Researcher: The target is an RCK N-terminal domain-containing protein from Bacteroidota.

Target sequence: MKKFEILLVVKSTAPVIEKLKNHNNINIHLANDEEQAIDQMSARNIDIIVYEGSADFSLRNKLKSLKTILRPDAEIVEYDERNLNALPDDLKMAMEKINSKYDGMPKFFEGPELD

Starting nanobody, numbered sequentially: QVQLQESGGGLVQAGDSLRLSCAASGRTNNILTMGWFRQAPGKEREFVAGISLYDGNTHYADFVKGRFTISRDNVKNTVYLQMNSLKPEDTAVYYCAAAAYYPISESAEEYDYWGQGTQVTVSS

Computed backbone of the complex, before any changes:
Amino acid sequence: MKKFEILLVVKSTAPVIEKLKNHNNINIHLANDEEQAIDQMSARNIDIIVYEGSADFSLRNKLKSLKTILRPDAEIVEYDERNLNALPDDLKMAMEKINSKYDGMPKFFEGPELD
Amino acid sequence: QVQLQESGGGLVQAGDSLRLSCAASGRTNNILTMGWFRQAPGKEREFVAGISLYDGNTHYADFVKGRFTISRDNVKNTVYLQMNSLKPEDTAVYYCAAAAYYPISESAEEYDYWGQGTQVTVSS
Repeated sequence: MKKFEILLVVKSTAPVIEKLKNHNNINIHLANDEEQAIDQMSARNIDIIVYEGSADFSLRNKLKSLKTILRPDAEIVEYDERNLNALPDDLKMAMEKINSKYDGMPKFFEGPELD
Repeated sequence: QVQLQESGGGLVQAGDSLRLSCAASGRTNNILTMGWFRQAPGKEREFVAGISLYDGNTHYADFVKGRFTISRDNVKNTVYLQMNSLKPEDTAVYYCAAAAYYPISESAEEYDYWGQGTQVTVSS
């Protein structure tokens, strides 16, 4: 089925990608700052925005505002680098929330070709 | 902004080798993947090889059949394509591409930055 497009807004990339790289239902897009996050959200269909929870308050608020403007249907997931093992479950919850939105939509534009 | 500069193209004979280089400069800190595409006259641009800057994994198009090797030098922000046993059908413009994307993709649409291309011509 369709893969989820994940935007990681992080300073340190390797631990997060290592947790996620063997999940075959996701594609990862990387941004190291606000400018790169704007570029990716503008150019790509982003389903979930992931950022580190100890990021300064200003960056977190800016990301929430950018999501509302550029990708209003995207979900936000905040992770804690000291408890990175929780991230896969938090992503699963976000995916389920996105999927439940589509369960309420008419199937005729997403549905089977023939009836 | 990321700039990609290819070098190493040229005219060679069938059976010869060439090594292409692609140097990345600018804001490269979010680049996860670099790769090579090629485009022959009258054909669509096609994937050749890719390398993850995150873990060093490589991926090759089926037509490569072990003749080409992609490698990297993270200190120089440079990716290489070693092309051995060249054939006339390898004649094309070779483009370097880079993406803030993982895993490695064969789809050109996933690459954010492109070089100007370098001509490789293989005569029989």

All structures and binding effects here come from computation rather than experiment.

The first variant is A100I/E110Y, in the binder's CDR3. A100 makes a backbone hydrogen bond with target L30, while E110 grazes target H29 and R44. What happens?

Modeller: Predicted binding is much weaker, and no reliable complex emerges. Branched isoleucine may crowd the backbone pairing, though either change could be responsible.

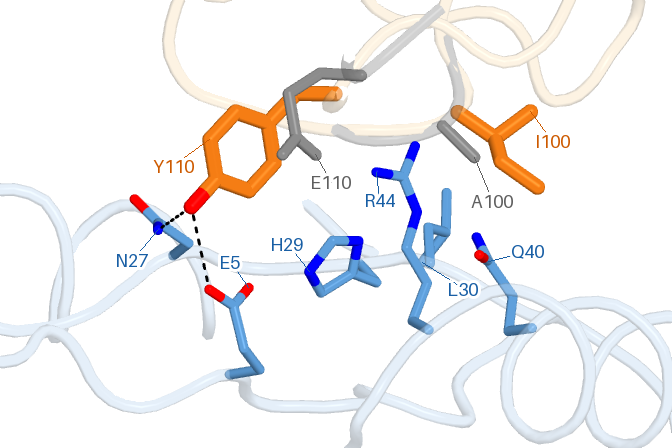
A100I/E110Y near target H29, L30 and R44, with old side chains gray, new ones orange and target residues blue. Dashes in these pictures mark polar contacts in a single prediction; the text counts only contacts that most of the models share.

Researcher: In CDR1, L32 rests against target I17 and L30. What about L32N?

Modeller: It comes out far behind in the prediction, with no convincing placement. A polar amide is probably a poor partner for those two hydrophobic side chains.

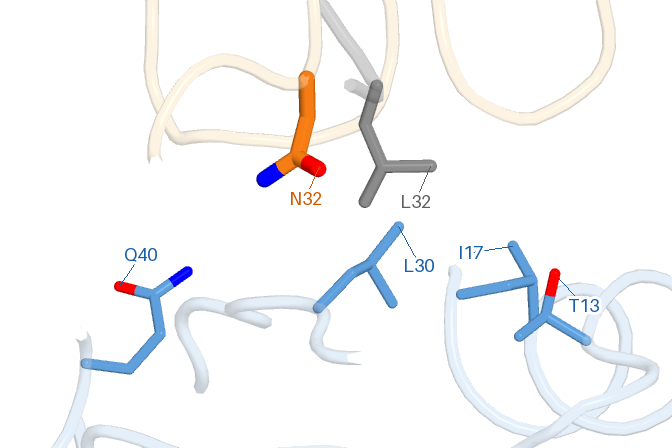
L32N beside target I17 and L30.

Researcher: R27G/L32F changes that leucine along with CDR1's R27, which forms salt bridges with target D33 and E35 and touches Q36.

Modeller: The pair is predicted to impair binding severely, leaving the pose uncertain. Lost charge pairing, an oversized ring or both could explain it.

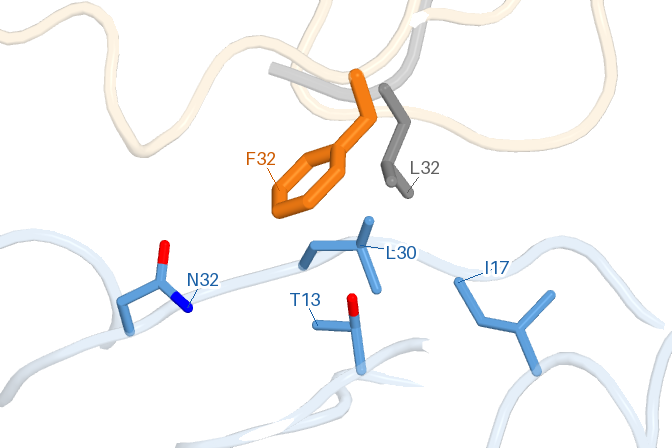
L32F near target I17, L30 and N32.

Researcher: And Y54F/A100G? CDR2's Y54 lies against target A14, I17 and E18, hydrogen bonding to A14 and E18, while A100 pairs with target L30.

Modeller: Predicted binding is weaker. G100 keeps the backbone bond, but F54 touches only I17. Binder E110 gains a salt bridge to target R44, while CDR1 loses contacts with target E35 and N32. The missing hydroxyl or glycine's flexibility might be the cost.

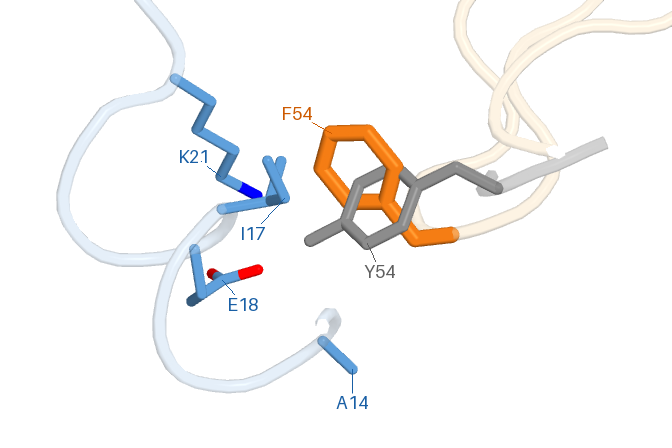
Y54F beside target A14, I17 and E18.

Researcher: Y101F/E110W replaces the lightly engaged E110 and CDR3's Y101, which contacts target N27 and H29 and hydrogen bonds to N27.

Modeller: This comes out ahead in the prediction and replaces the starting design as the baseline. F101 keeps the packing without the hydrogen bond. W110 lies against target E5, H29 and R44, and its backbone bonds to R44. Broader packing may help, but neither change can be credited alone.

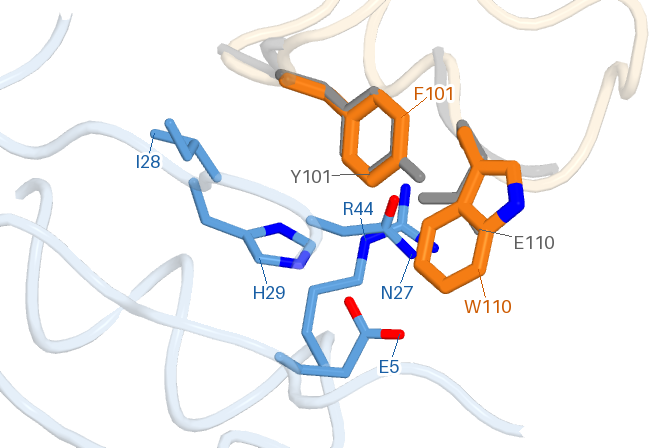
Y101F/E110W near target E5, N27, H29 and R44.

Researcher: How does Y102N/E109L fare? In CDR3, Y102 touches target K21 and I28 and pairs with I28's backbone, while E109's backbone bonds to target R44.

Modeller: It is far less likely to bind, by the model, and has no dependable pose. Losing the aromatic packing is a plausible cause, although the leucine may contribute.

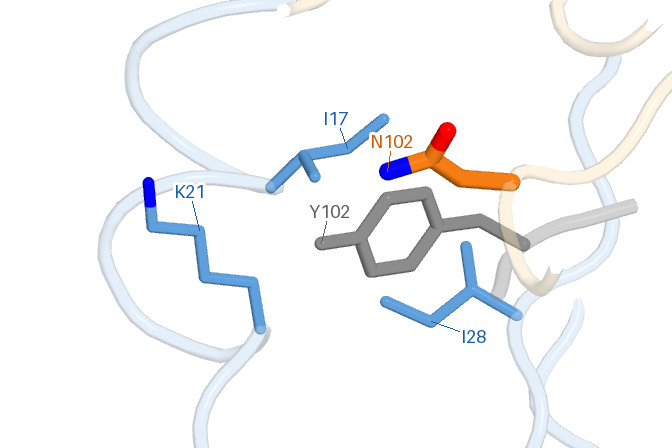
Y102N overlaid on the baseline pose, near target I17, K21 and I28.

Researcher: P103Q/E109Q also changes E109, together with a CDR3 proline that only brushes target N27.

Modeller: Predicted binding is stronger, so both changes join the baseline. Q109 keeps the backbone bond to R44, and Q103 finds no consistent partner. Binder Y102 gains contact with target I17 and binder D112 bonds to target Q40, while R27 leaves target Q36. Perhaps the loop settles better; the changed residues' own contacts don't explain the gain.

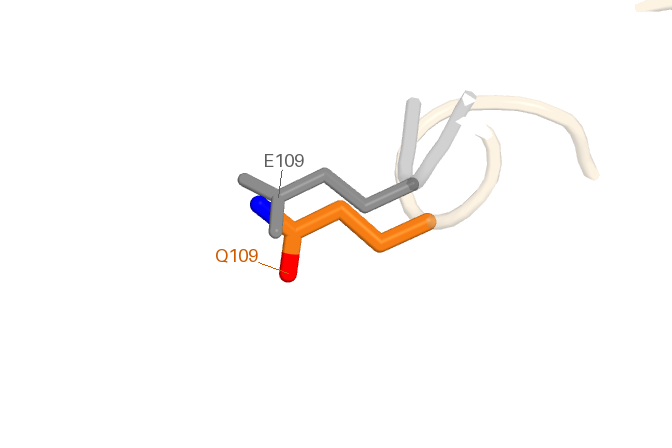
E109Q, with no target residue near enough to draw.

Researcher: What does R27L do, replacing the arginine that pairs with target D33 and E35?

Modeller: The predicted effect is strongly negative. Leucine only skims target E35 and Q36, and binder Q1 loses a hydrogen bond to target D39. This acidic patch appears to need a positive partner.

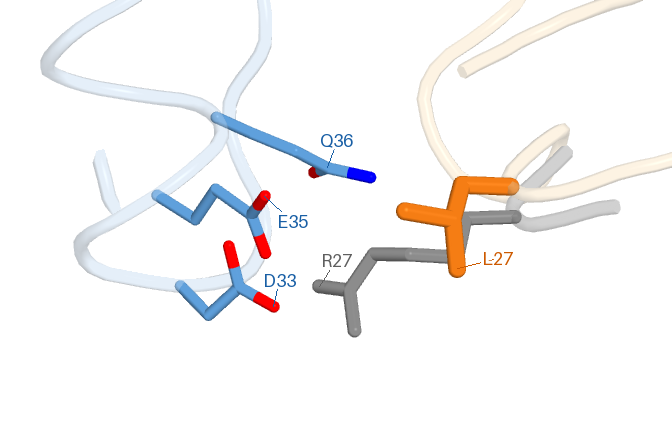
R27L beside target D33, E35 and Q36.

Researcher: Next is N29F/N30Q, in CDR1. Both asparagines hydrogen bond to target N32 and Q36, and N30 also bonds to the backbone of target L30.

Modeller: Predicted binding is far weaker, with no trustworthy complex. Phenylalanine's side chain cannot replace those bonds, and glutamine may hold its amide too far out, though their effects aren't separated.

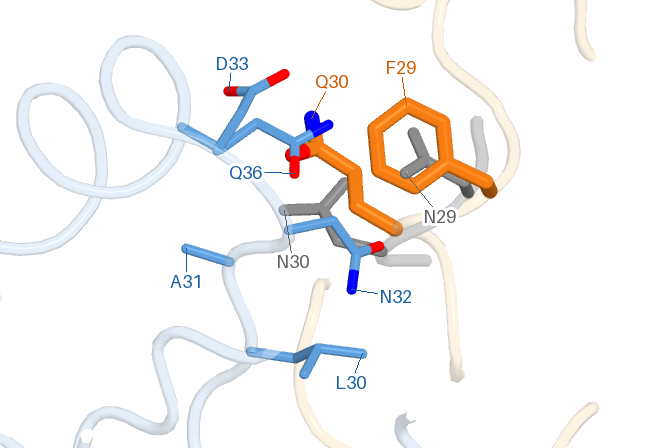
N29F/N30Q overlaid on the baseline pose, near target L30, N32 and Q36.

Researcher: And L32M, at the leucine touching target I17 and L30?

Modeller: It comes out behind in the prediction. Methionine reaches both residues, though binder Q1 loses its bond to target D39. Hydrophobicity alone seems insufficient, and leucine's branched shape probably fits better.

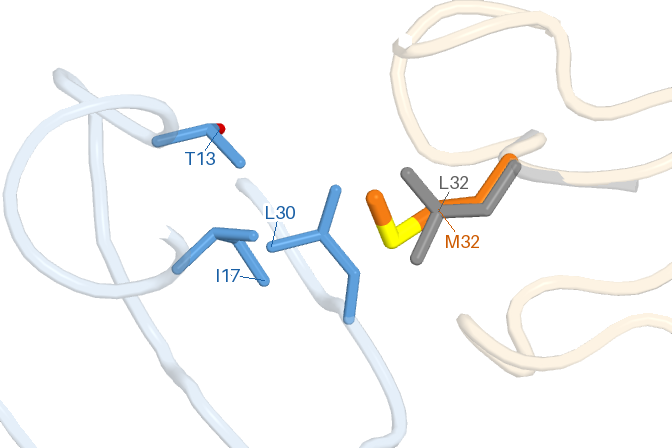
L32M near target T13, I17 and L30.

Researcher: F101L replaces the ring lying against target N27 and H29. What follows?

Modeller: It is predicted to improve binding and becomes the baseline. L101 keeps both contacts, and binder Q103 now touches target N27 and hydrogen bonds to the backbones of I26 and I28, although D112 loses its bond to target Q40. The smaller side chain may let CDR3 sit more snugly along this strand.

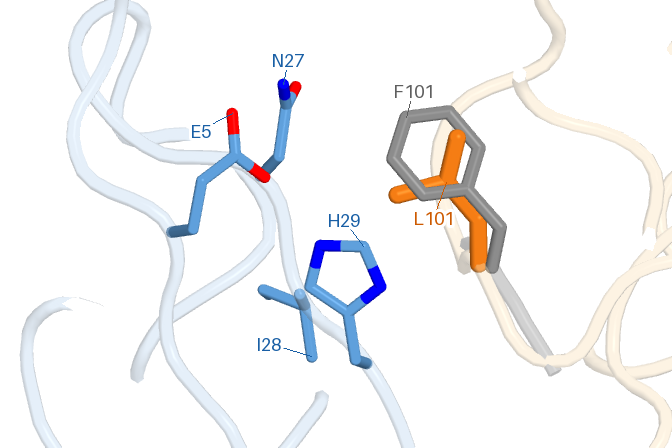
F101L beside target N27 and H29.

Researcher: L101R/W110E changes that leucine and the tryptophan covering target E5, H29 and R44.

Modeller: Predicted binding is about the same, so the baseline stays. R101 touches and hydrogen bonds to N27, while E110 forms a salt bridge with R44. New polar contacts may offset the lost packing.

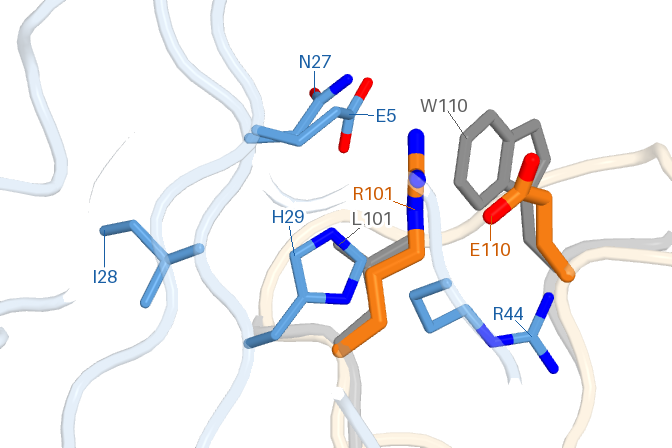
L101R/W110E near target N27, H29 and R44.

Researcher: Y54F/W110E replaces the same tryptophan and removes the hydroxyl bonding to target A14 and E18.

Modeller: It comes out roughly level in the prediction and isn't kept. F54 retains packing against target A14, I17 and E18, E110 hardly reaches H29 and R44, and binder D55 gains a salt bridge with target K21. Neither hydroxyl nor tryptophan seems essential. That casts suspicion on A100G in the earlier pair, though the baseline differed.

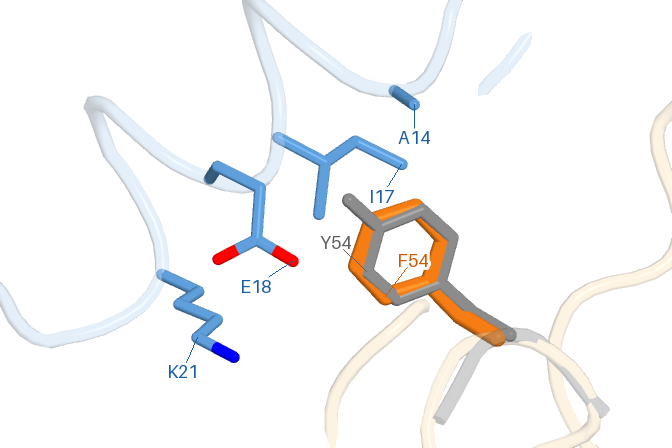
Y54F near target A14, I17, E18 and K21.

Researcher: What about N30L? Binder N30 nestles against target L30 and Q36, hydrogen bonding to both.

Modeller: By the model, it is much less likely to bind. The new leucine keeps only packing against Q36, and binder N29 loses its packing against N32 and its bond to Q36. The small amide probably organizes this part of CDR1.

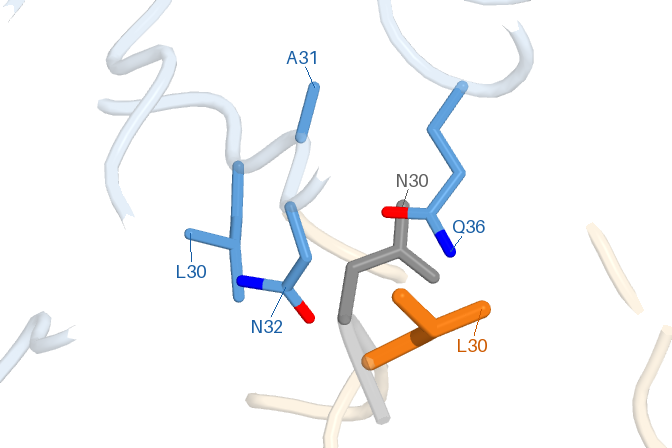
Binder N30L beside target L30, N32 and Q36.

Researcher: In D55W/L101K, CDR2's D55 starts in marginal contact with target K21, and L101 sits against target N27 and H29.

Modeller: The predicted effect is heavily negative, and the binder has no settled position. Arginine was tolerated at 101 alongside W110E, so charge alone is a doubtful explanation. Bulk at 55 or lysine's fit could matter.

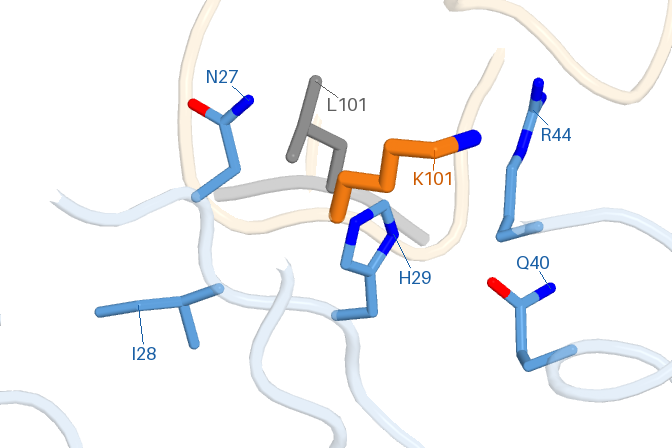
L101K overlaid on the baseline pose, near target N27 and H29.

Researcher: D55N/Y102R changes that aspartate and the tyrosine spanning target I17, K21 and I28.

Modeller: It falls far behind in the prediction, without a credible pose. Arginine may suit the isoleucines poorly and repel K21, but D55N could share the blame.

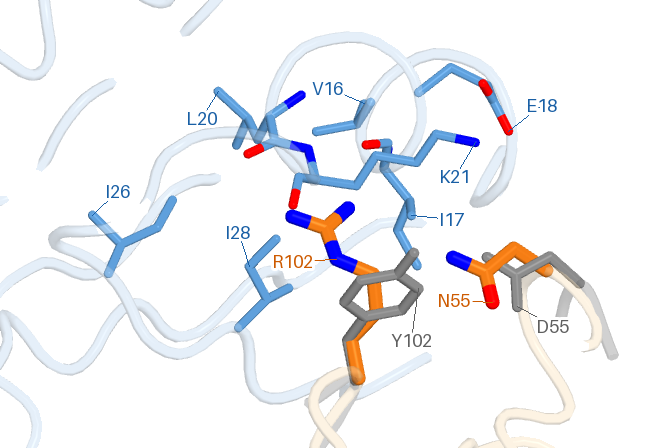
D55N/Y102R overlaid on the baseline pose, near target I17, K21 and I28.

Researcher: Which design is best overall?

Modeller: The one carrying Y101L/P103Q/E109Q/E110W. Its predicted binding is much stronger than the starting design's, and its interface is modelled with confidence.

Final sequence: QVQLQESGGGLVQAGDSLRLSCAASGRTNNILTMGWFRQAPGKEREFVAGISLYDGNTHYADFVKGRFTISRDNVKNTVYLQMNSLKPEDTAVYYCAAAALYQISESAQWYDYWGQGTQVTVSS

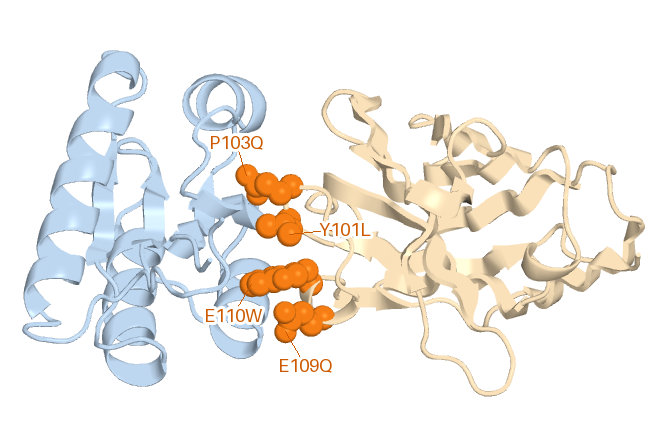
The final complex, with the target pale blue, the binder pale orange and side chains that differ from the start as orange spheres.

Researcher: What does this target want from a binder?

Modeller: In CDR1, the predictions favor arginine at 27 facing target D33 and E35, asparagine at 30 bonding to target L30 and Q36, and leucine at 32 against target I17 and L30. Single changes support each choice. Binder N29 shares the hydrogen bond network, though it never changes alone. In CDR2, an aromatic ring at 54 covers the target helix at A14, I17 and E18, and its hydroxyl can be dispensable.

In CDR3, they favor backbone pairing from A100 and Y102 to target L30 and I28, with leucine preferred over phenylalanine at 101 and Q103 bonding to the same strand. Binder Q109, W110 and D112 gather around target R44, with D112 supplying a salt bridge, though glutamate can also serve at 110.

The predictions argue against removing the charge at 27, making 30 hydrophobic, or putting a polar or more flexible side chain at 32. Replacing A100 or Y102 also looks risky, although that evidence comes only from paired changes.